Point mutants of a minibinder against para-aminobenzoate synthase component II

The target is the glutamine amidotransferase component II of a bacterial para-aminobenzoate synthase, possibly only one domain of it, with the sequence: MPLLGVCLGHQAIAQVFGATIVRAAKVMHGKTSPISHDGRGVFQGLNNPLTVTRYHSLVIDPDTLPDCFTVTARSESGEIMAIRHREWDLEGVQFHPESILSEQGHQLLANFLNR

The starting design is a 77-residue minibinder with the sequence: MSDEDLERLMEELRRRFPEEYEEHERKVRFIARFFRGRRYSPRERRRRIRLALLFMGIINPRFIEYYIRELERALDQ

Modelled complex:
């Protein structure tokens, strides 16, 4: 069964696999920012960079991300914004596709639902 | 679970955990907008609504049942 974690769910997925969650260098309170992504999975056919809404004070510590995940999106400052398991149908996104300020949120949802 | 039981559960969520309730409402509205104007069989739409709720982190089976009913009612109007 495909699974995607959004924001806290993204962090929880990483933690279950052994990653550490740390305080972000910059706390985001409903601000938009561009992210670069790999154009695969939930990102298939989306703009790159993609403008997304972020509501977080915590991020995955990149030094602790288990090698069973790839980083699939990053903020301009290099923070992990999405991950995908190398073998399982499992992804996480740090940002909020459901926000009205996020670009292509419904296309991202369609990419997940059509898998 | 009866419709009355689900309504009482959601009223308790709204009263005791207002921020979580508001987060759920934003997610449900996002999902409703996604399905408005898209055509699926009722069975396929229900299945996809369930996946969309899980996608958004709504995993409690009682909340899922409630929101599926709410979404179907809204979309069938």
């Amino acid at each position: 069964m495909p699974l995607l974690g959004v924001c806290l769910g993204h962090q929880a997925i990483a933690q279950v696999f052994g990653a550490t969650i740390v305080r972000a260098a910059k706390v985001m309170h409903g601000k938009t920012s561009p992210i670069s992504h790999d154009g695969r999975g939930v990102f298939q056919g989306l703009n790159n960079p993609l403008t997304v809404t972020r509501y977080h004070s915590l991020v995955i510590d990149p030094d602790t991300l288990p090698d069973c995940f790839t980083v699939t999106a990053r903020s301009e400052s290099g923070e992990i914004m999405a991950i995908r398991h190398r073998e399982w149908d499992l992804e996480g996104v740090q940002f909020h596709p459901e926000s009205i300020l996020s670009e292509q949120g419904h296309q991202l949802l369609a990419n997940f639902l059509n898998r | 679970m009866s419709d009355e039981d689900l309504e009482r559960l959601m009223e308790e969520l709204r009263r005791r955990f207002p921020e979580e309730y508001e987060e759920h409402e934003r997610k449900v509205r996002f999902i409703a907008r996604f399905f408005r104007g898209r055509r699926y069989s009722p069975r396929e739409r229900r299945r996809r609504i369930r996946l969309a709720l899980l996608f958004m982190g709504i995993i409690n089976p009682r909340f899922i049942e409630y929101y599926i009913r709410e979404l179907e009612r809204a979309l069938d109007q």

The site centres on a helical stretch of the target that includes G105, H106, L109, A110, F112, L113 and N114. Next to it lie the strand residues L4 and V6 and a loop bearing P97 and E98, making a largely hydrophobic surface with several polar side chains. All structures and binding effects described here are predicted by computation, and none has been measured experimentally.

The starting binder meets this surface with its second and third helices. From helix 2, F30 lies against target P97, E98, G105, H106 and L109, while F34 covers target H106, L109, A110 and L113. From helix 3, F55 occupies a hydrophobic patch around target L4, V6 and F112. On the same binder helix, L51 rests on target L113, M56 meets target E98, and R48 forms a hydrogen bond with target N114. Each mutant is made from, and compared with, the best design up to that point, called the template.

R33K, in binder helix 2, is predicted to be harmless, leaving affinity about where it was. The arginine only grazes target H106, and so does the lysine. Exchanging one long, positively charged side chain for another at the rim of the interface probably changes little that the target can sense. The starting design remains the template.

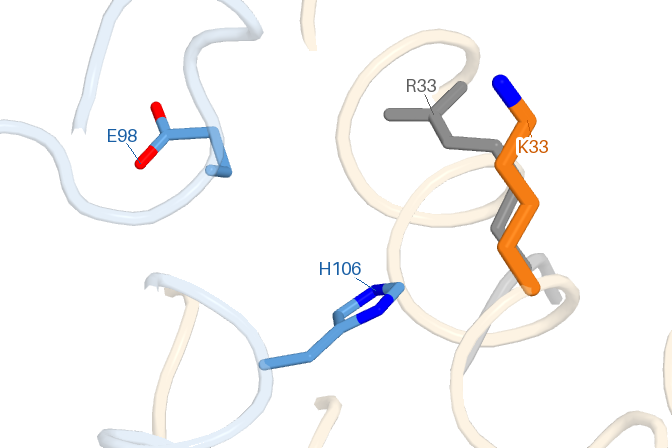
Binder mutation R33K is shown with target E98 and H106, with the old side chain in gray, the new one in orange and the target residues in blue. In every panel, a dashed line is a polar contact in that particular model; only those that persist from model to model count as bonds in the text.

Combining F35L in helix 2 with F55I in helix 3 gives a large predicted loss. In the template, binder F35 makes only marginal contact with target L113, whereas binder F55 sits against target L4, V6, P97, L108, L109 and F112. The mutant cannot be placed reliably on the target, so its contacts are unknown. Either altered packing at position 55 or a loss of structural support from position 35 could be responsible, and the double mutant does not separate them. Neither mutation is kept.

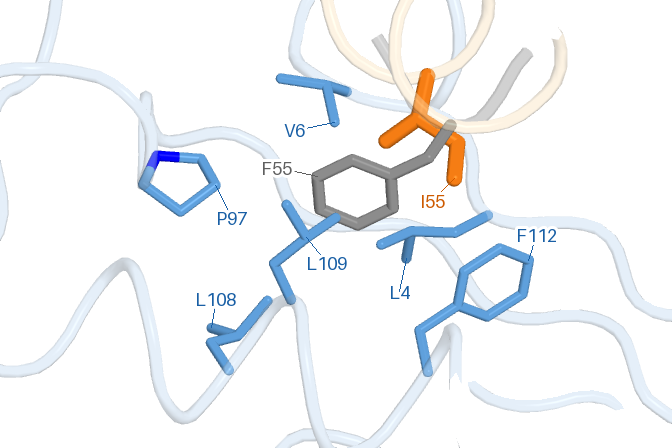
Binder mutation F55I is shown with target L4, V6, P97, L108, L109 and F112.

The mutant carrying F34Y in helix 2 and L51R in helix 3 is expected to be a much stronger binder. Y34 preserves the ring's contacts with target H106, L109, A110 and L113 and adds a backbone hydrogen bond with H106. Where binder L51 touched only target L113, R51 lies along both F112 and L113 and hydrogen-bonds to their backbone. Binder A52 also comes into contact with target L113. Both new side chains offer a polar group while retaining nonpolar surface, which plausibly suits this helix, although their shares of the gain cannot be assigned from this mutant. Both mutations enter the template.

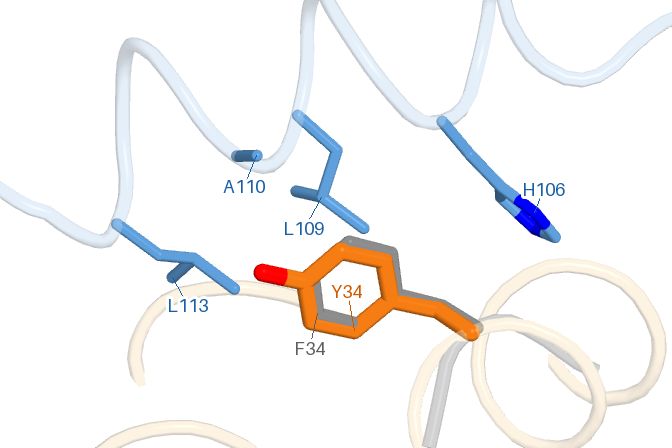
Binder mutation F34Y is shown with target H106, L109, A110 and L113.

With M56N in helix 3, predicted affinity decreases sharply. The methionine rests against target E98, while the asparagine mutant yields no trustworthy model of the complex. Asparagine is shorter and far more polar, so it may be unable to replace the packing that methionine offers to the carbon portion of the glutamate. The template keeps M56.

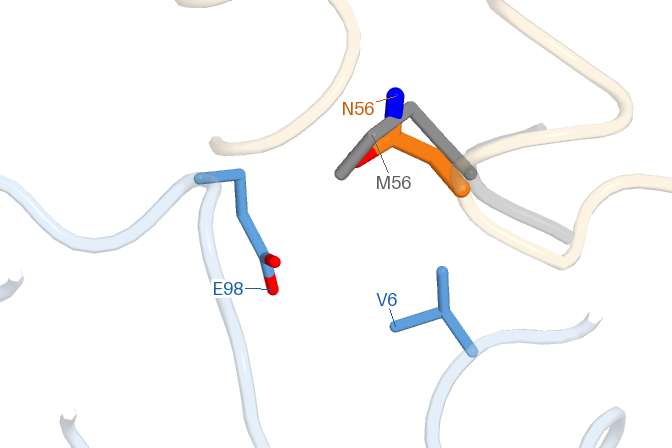
Binder mutation M56N is shown with target V6 and E98.

M56Y, at the same position, is predicted to be very harmful. No dependable bound arrangement emerges to show what replaces the methionine's contact with target E98. Tyrosine has ample nonpolar surface, but its broad, rigid ring may not fit a space that a flexible chain can occupy. The mutation is set aside.

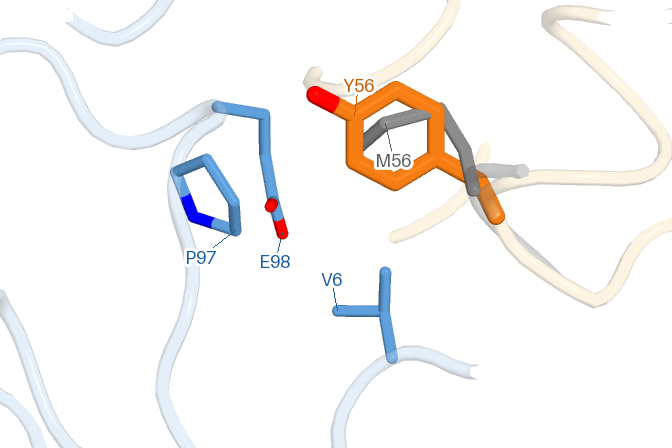
Binder mutation M56Y is shown with target V6, P97 and E98.

A52Y, one turn earlier in helix 3, produces a large predicted loss. The template's alanine touches target L113, and the position of the mutant on the target is uncertain. If a methyl group already reaches the target helix, there is probably too little room for an aromatic ring, which would push the two surfaces apart. Alanine stays in the template.

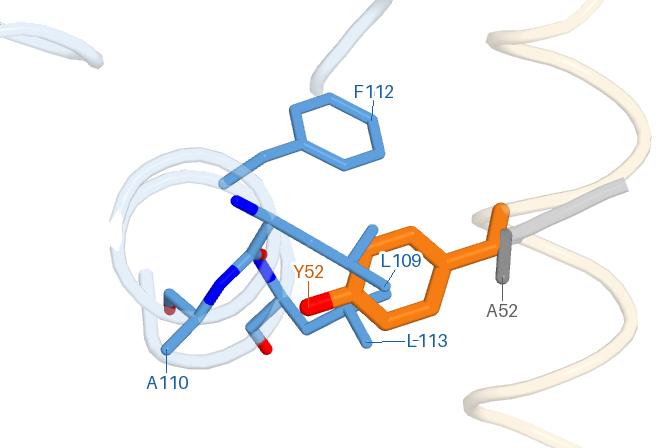
Binder mutation A52Y, laid onto the earlier design's pose, is shown with target L109, A110, F112 and L113.

Predicted affinity increases with M56L. Leucine lies against target E98 just as methionine did. Nearby, target L113 gains a contact with binder R48 and loses the one with binder A52, suggesting a small adjustment of helix 3. These contacts do not clearly explain the gain. Leucine favors helices and has less flexibility to lose on binding than methionine, and it may also avoid both the polarity of asparagine and the bulk of tyrosine. M56L is carried forward with F34Y and L51R.

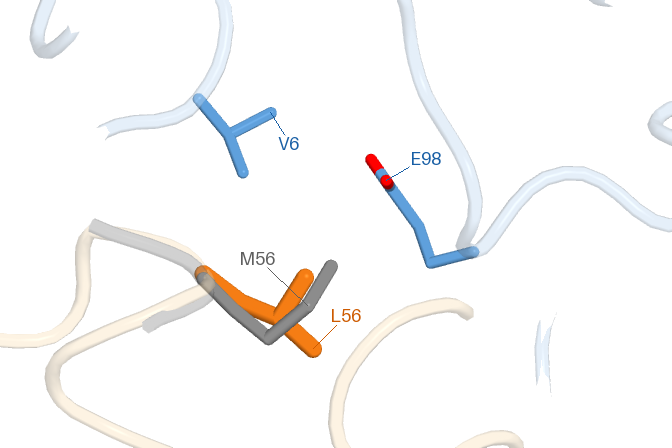
Binder mutation M56L is shown with target V6 and E98.

R48K, in helix 3, leaves predicted affinity essentially unchanged. The arginine leans on target L113 and forms hydrogen bonds with that residue's backbone and with target N114, and lysine reproduces all of these interactions. In this template, either long side chain with a hydrogen-bond donor at its tip appears to serve. R48 is retained.

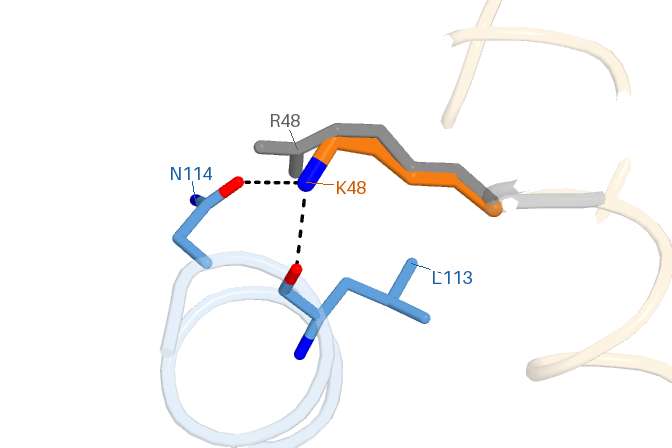
Binder mutation R48K is shown with target L113 and N114.

F55V, in helix 3, is predicted to be helpful. The phenylalanine spans target L4, V6, P97, L108, L109 and F112, whereas valine reaches only L4 and F112. Elsewhere, binder R26 now meets target E98 and binder L56 reaches target V6, although binder R51 gives up its hydrogen bond to the backbone of target F112. The smaller side chain may let neighboring parts of the binder settle closer. An aromatic ring is evidently not required here, so the earlier predicted loss with the similar isoleucine may reflect the accompanying F35L, the different template or isoleucine's particular shape. F55V joins the template.

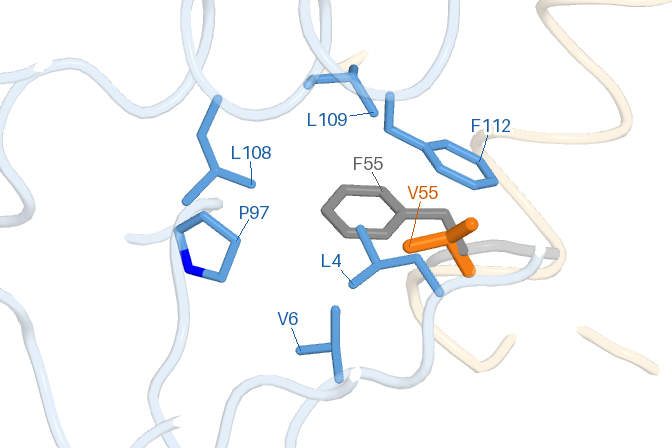
Binder mutation F55V is shown with target L4, V6, P97, L108, L109 and F112.

A mutant with F30R and Y34F, both in helix 2, is expected to be a far weaker binder. In the template, F30 bridges the target loop at P97 and E98 and the target helix at G105, H106 and L109. Binder Y34 continues along that helix, and each ring's residue has a backbone hydrogen bond with target H106. The mutant has no reliably modelled binding mode. Because phenylalanine at position 34 was compatible with the starting complex, placing a charge in the largely nonpolar seat of F30 is the likelier main cause, though this is not isolated. The template is unchanged.

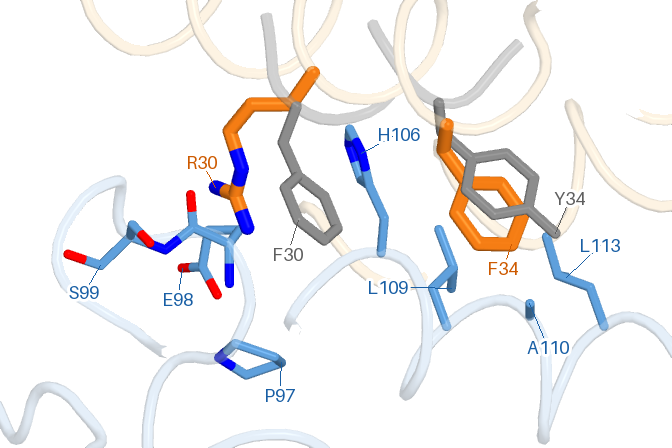
Binder mutations F30R and Y34F, laid onto the earlier design's pose, are shown with target P97, E98, S99, H106, L109, A110 and L113.

Pairing R33L with Y34M in helix 2 brings a predicted loss. L33, like the arginine, only brushes target H106. M34 still covers target H106, L109, A110 and L113 but lacks the hydrogen bond seen with tyrosine. Contacts also disappear between binder R26 and target E98, binder A52 and target L109, and binder L56 and target V6. Losing the ring and its hydroxyl may loosen the fit, but the removal of charge at position 33 could contribute too. Both mutations are dropped.

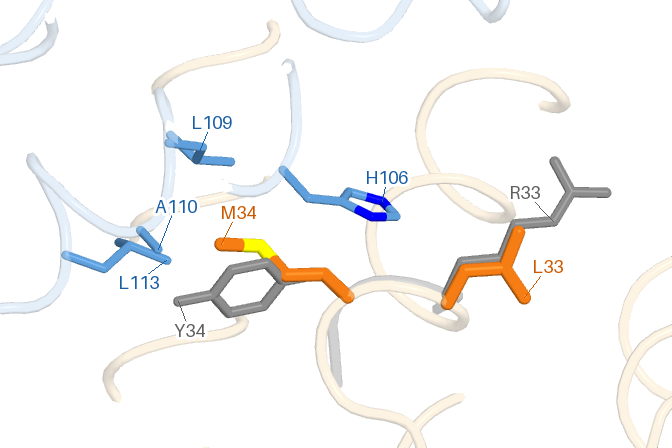
Binder mutations Y34M and R33L are shown with target H106, L109, A110 and L113.

R33E on its own is predicted to be harmful. The side chain remains at the fringe of target H106, so its direct contact does not account for the result. Binder R26, however, parts from target E98, and binder L56 from target V6. Since lysine was tolerated here, a reasonable inference is that positive charge suits this position, perhaps through longer-range attraction to target E98 that glutamate turns into repulsion. The template keeps R33.

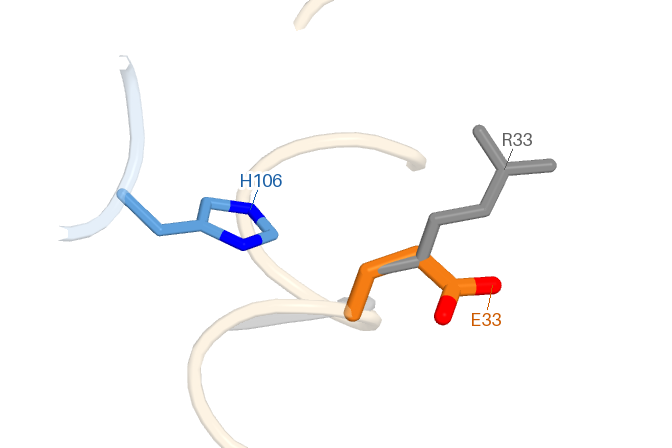
Binder mutation R33E is shown with target H106.

For R48I in helix 3, predicted affinity decreases. Isoleucine still touches target L113, but its side chain cannot donate the arginine's hydrogen bonds to the L113 backbone and to target N114. Binder R26, A52 and L56 also lose their respective contacts with target E98, L109 and V6. Nonpolar contact alone seems insufficient to secure the binder at this end of the target helix, and the mutation is not adopted.

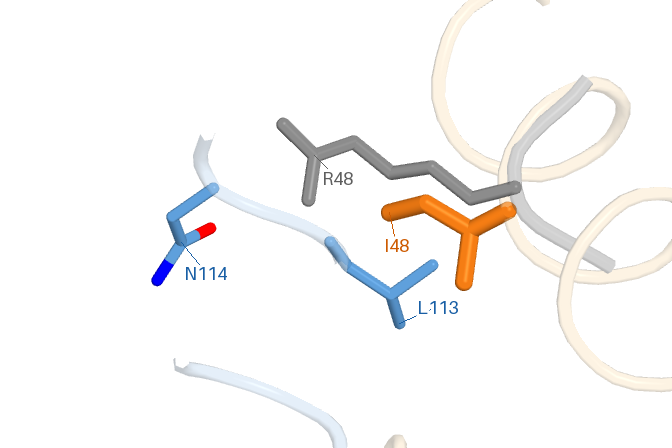
Binder mutation R48I is shown with target L113 and N114.

R51L, which restores the starting residue in helix 3, results in a predicted loss. The arginine lies across target F112 and L113 and hydrogen-bonds to the L113 backbone, while leucine keeps only the nonpolar contact with L113. Binder A52 leaves target L109, and a new hydrogen bond from binder Y40 to target N114 apparently does not compensate. This reversal isolates a contribution from R51, probably because arginine can reach backbone carbonyls left exposed where the target helix ends. R51 stays.

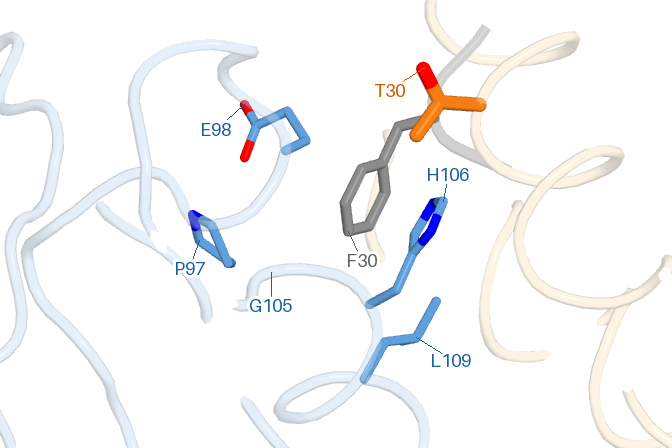
Binder mutation R51L is shown with target P2, F112, L113 and R115.

A correction to the order is needed here, because the mutant combining F30T in helix 2 with L56K in helix 3 precedes R51L, on the same template, and gives a large predicted loss. Binder F30 normally covers target P97, E98, G105, H106 and L109, and binder L56 touches target V6 and E98, but no credible complex is obtained for the mutant. Threonine may be too small to replace the ring, and lysine may be too polar beside V6. Their effects cannot be separated, and neither is kept.

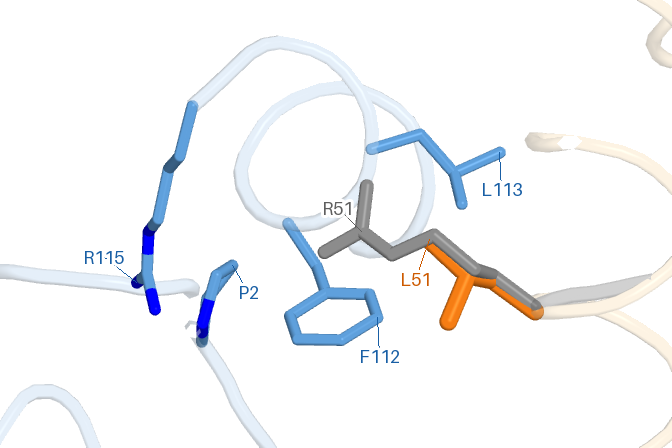
Binder mutation R51L is shown with target P2, F112, L113 and R115.

R48K, made now in the template containing V55, is expected to give a weaker binder. Lysine again preserves the contact with target L113 and the hydrogen bonds to its backbone and to target N114, so the local interactions do not explain the difference. Binder Y40 gains a hydrogen bond to target N114, while binder R26 and L56 lose their contacts with target E98 and V6, respectively. Those contacts arrived with F55V, which may be why a previously neutral exchange now carries a cost. R48 is retained.

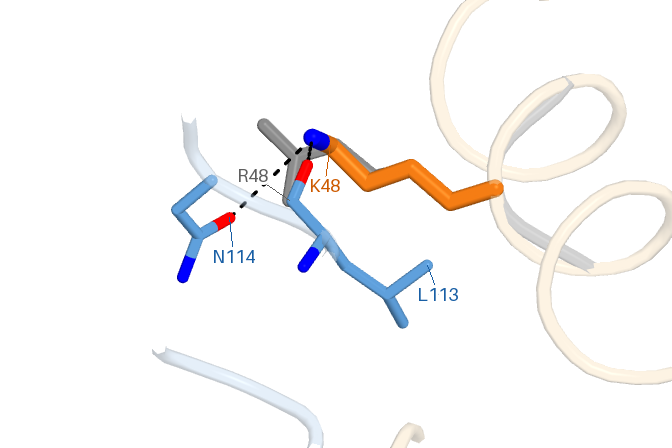
Binder mutation R48K is shown with target L113 and N114.

The best design overall carries F34Y, L51R, F55V and M56L, is predicted to bind much more strongly than the start, and has the sequence: MSDEDLERLMEELRRRFPEEYEEHERKVRFIARYFRGRRYSPRERRRRIRRALLVLGIINPRFIEYYIRELERALDQ

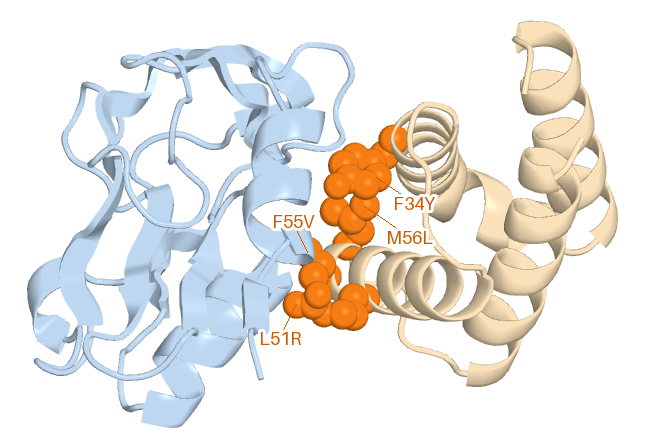
The whole final complex is shown with the target in pale blue, the binder in pale orange and the side chains that differ from the start as orange spheres.

For this target, the predictions favor aromatic residues on binder helix 2, with phenylalanine at position 30 and tyrosine at 34, although both positions were changed only in double mutants. On helix 3 they favor arginines at 48 and 51, which combine packing with hydrogen bonds at the end of the target helix, a small residue at 52, and compact aliphatic side chains at 55 and 56, namely valine and leucine. Positive charge appears welcome at the rim, at position 33 and at binder R26, which forms a salt bridge with target E98 while binder K27 lies against the same glutamate. The predictions argue against an acidic residue at 33, purely hydrophobic side chains at 48 or 51, a bulky ring at 52 or 56, and a short polar residue at 56.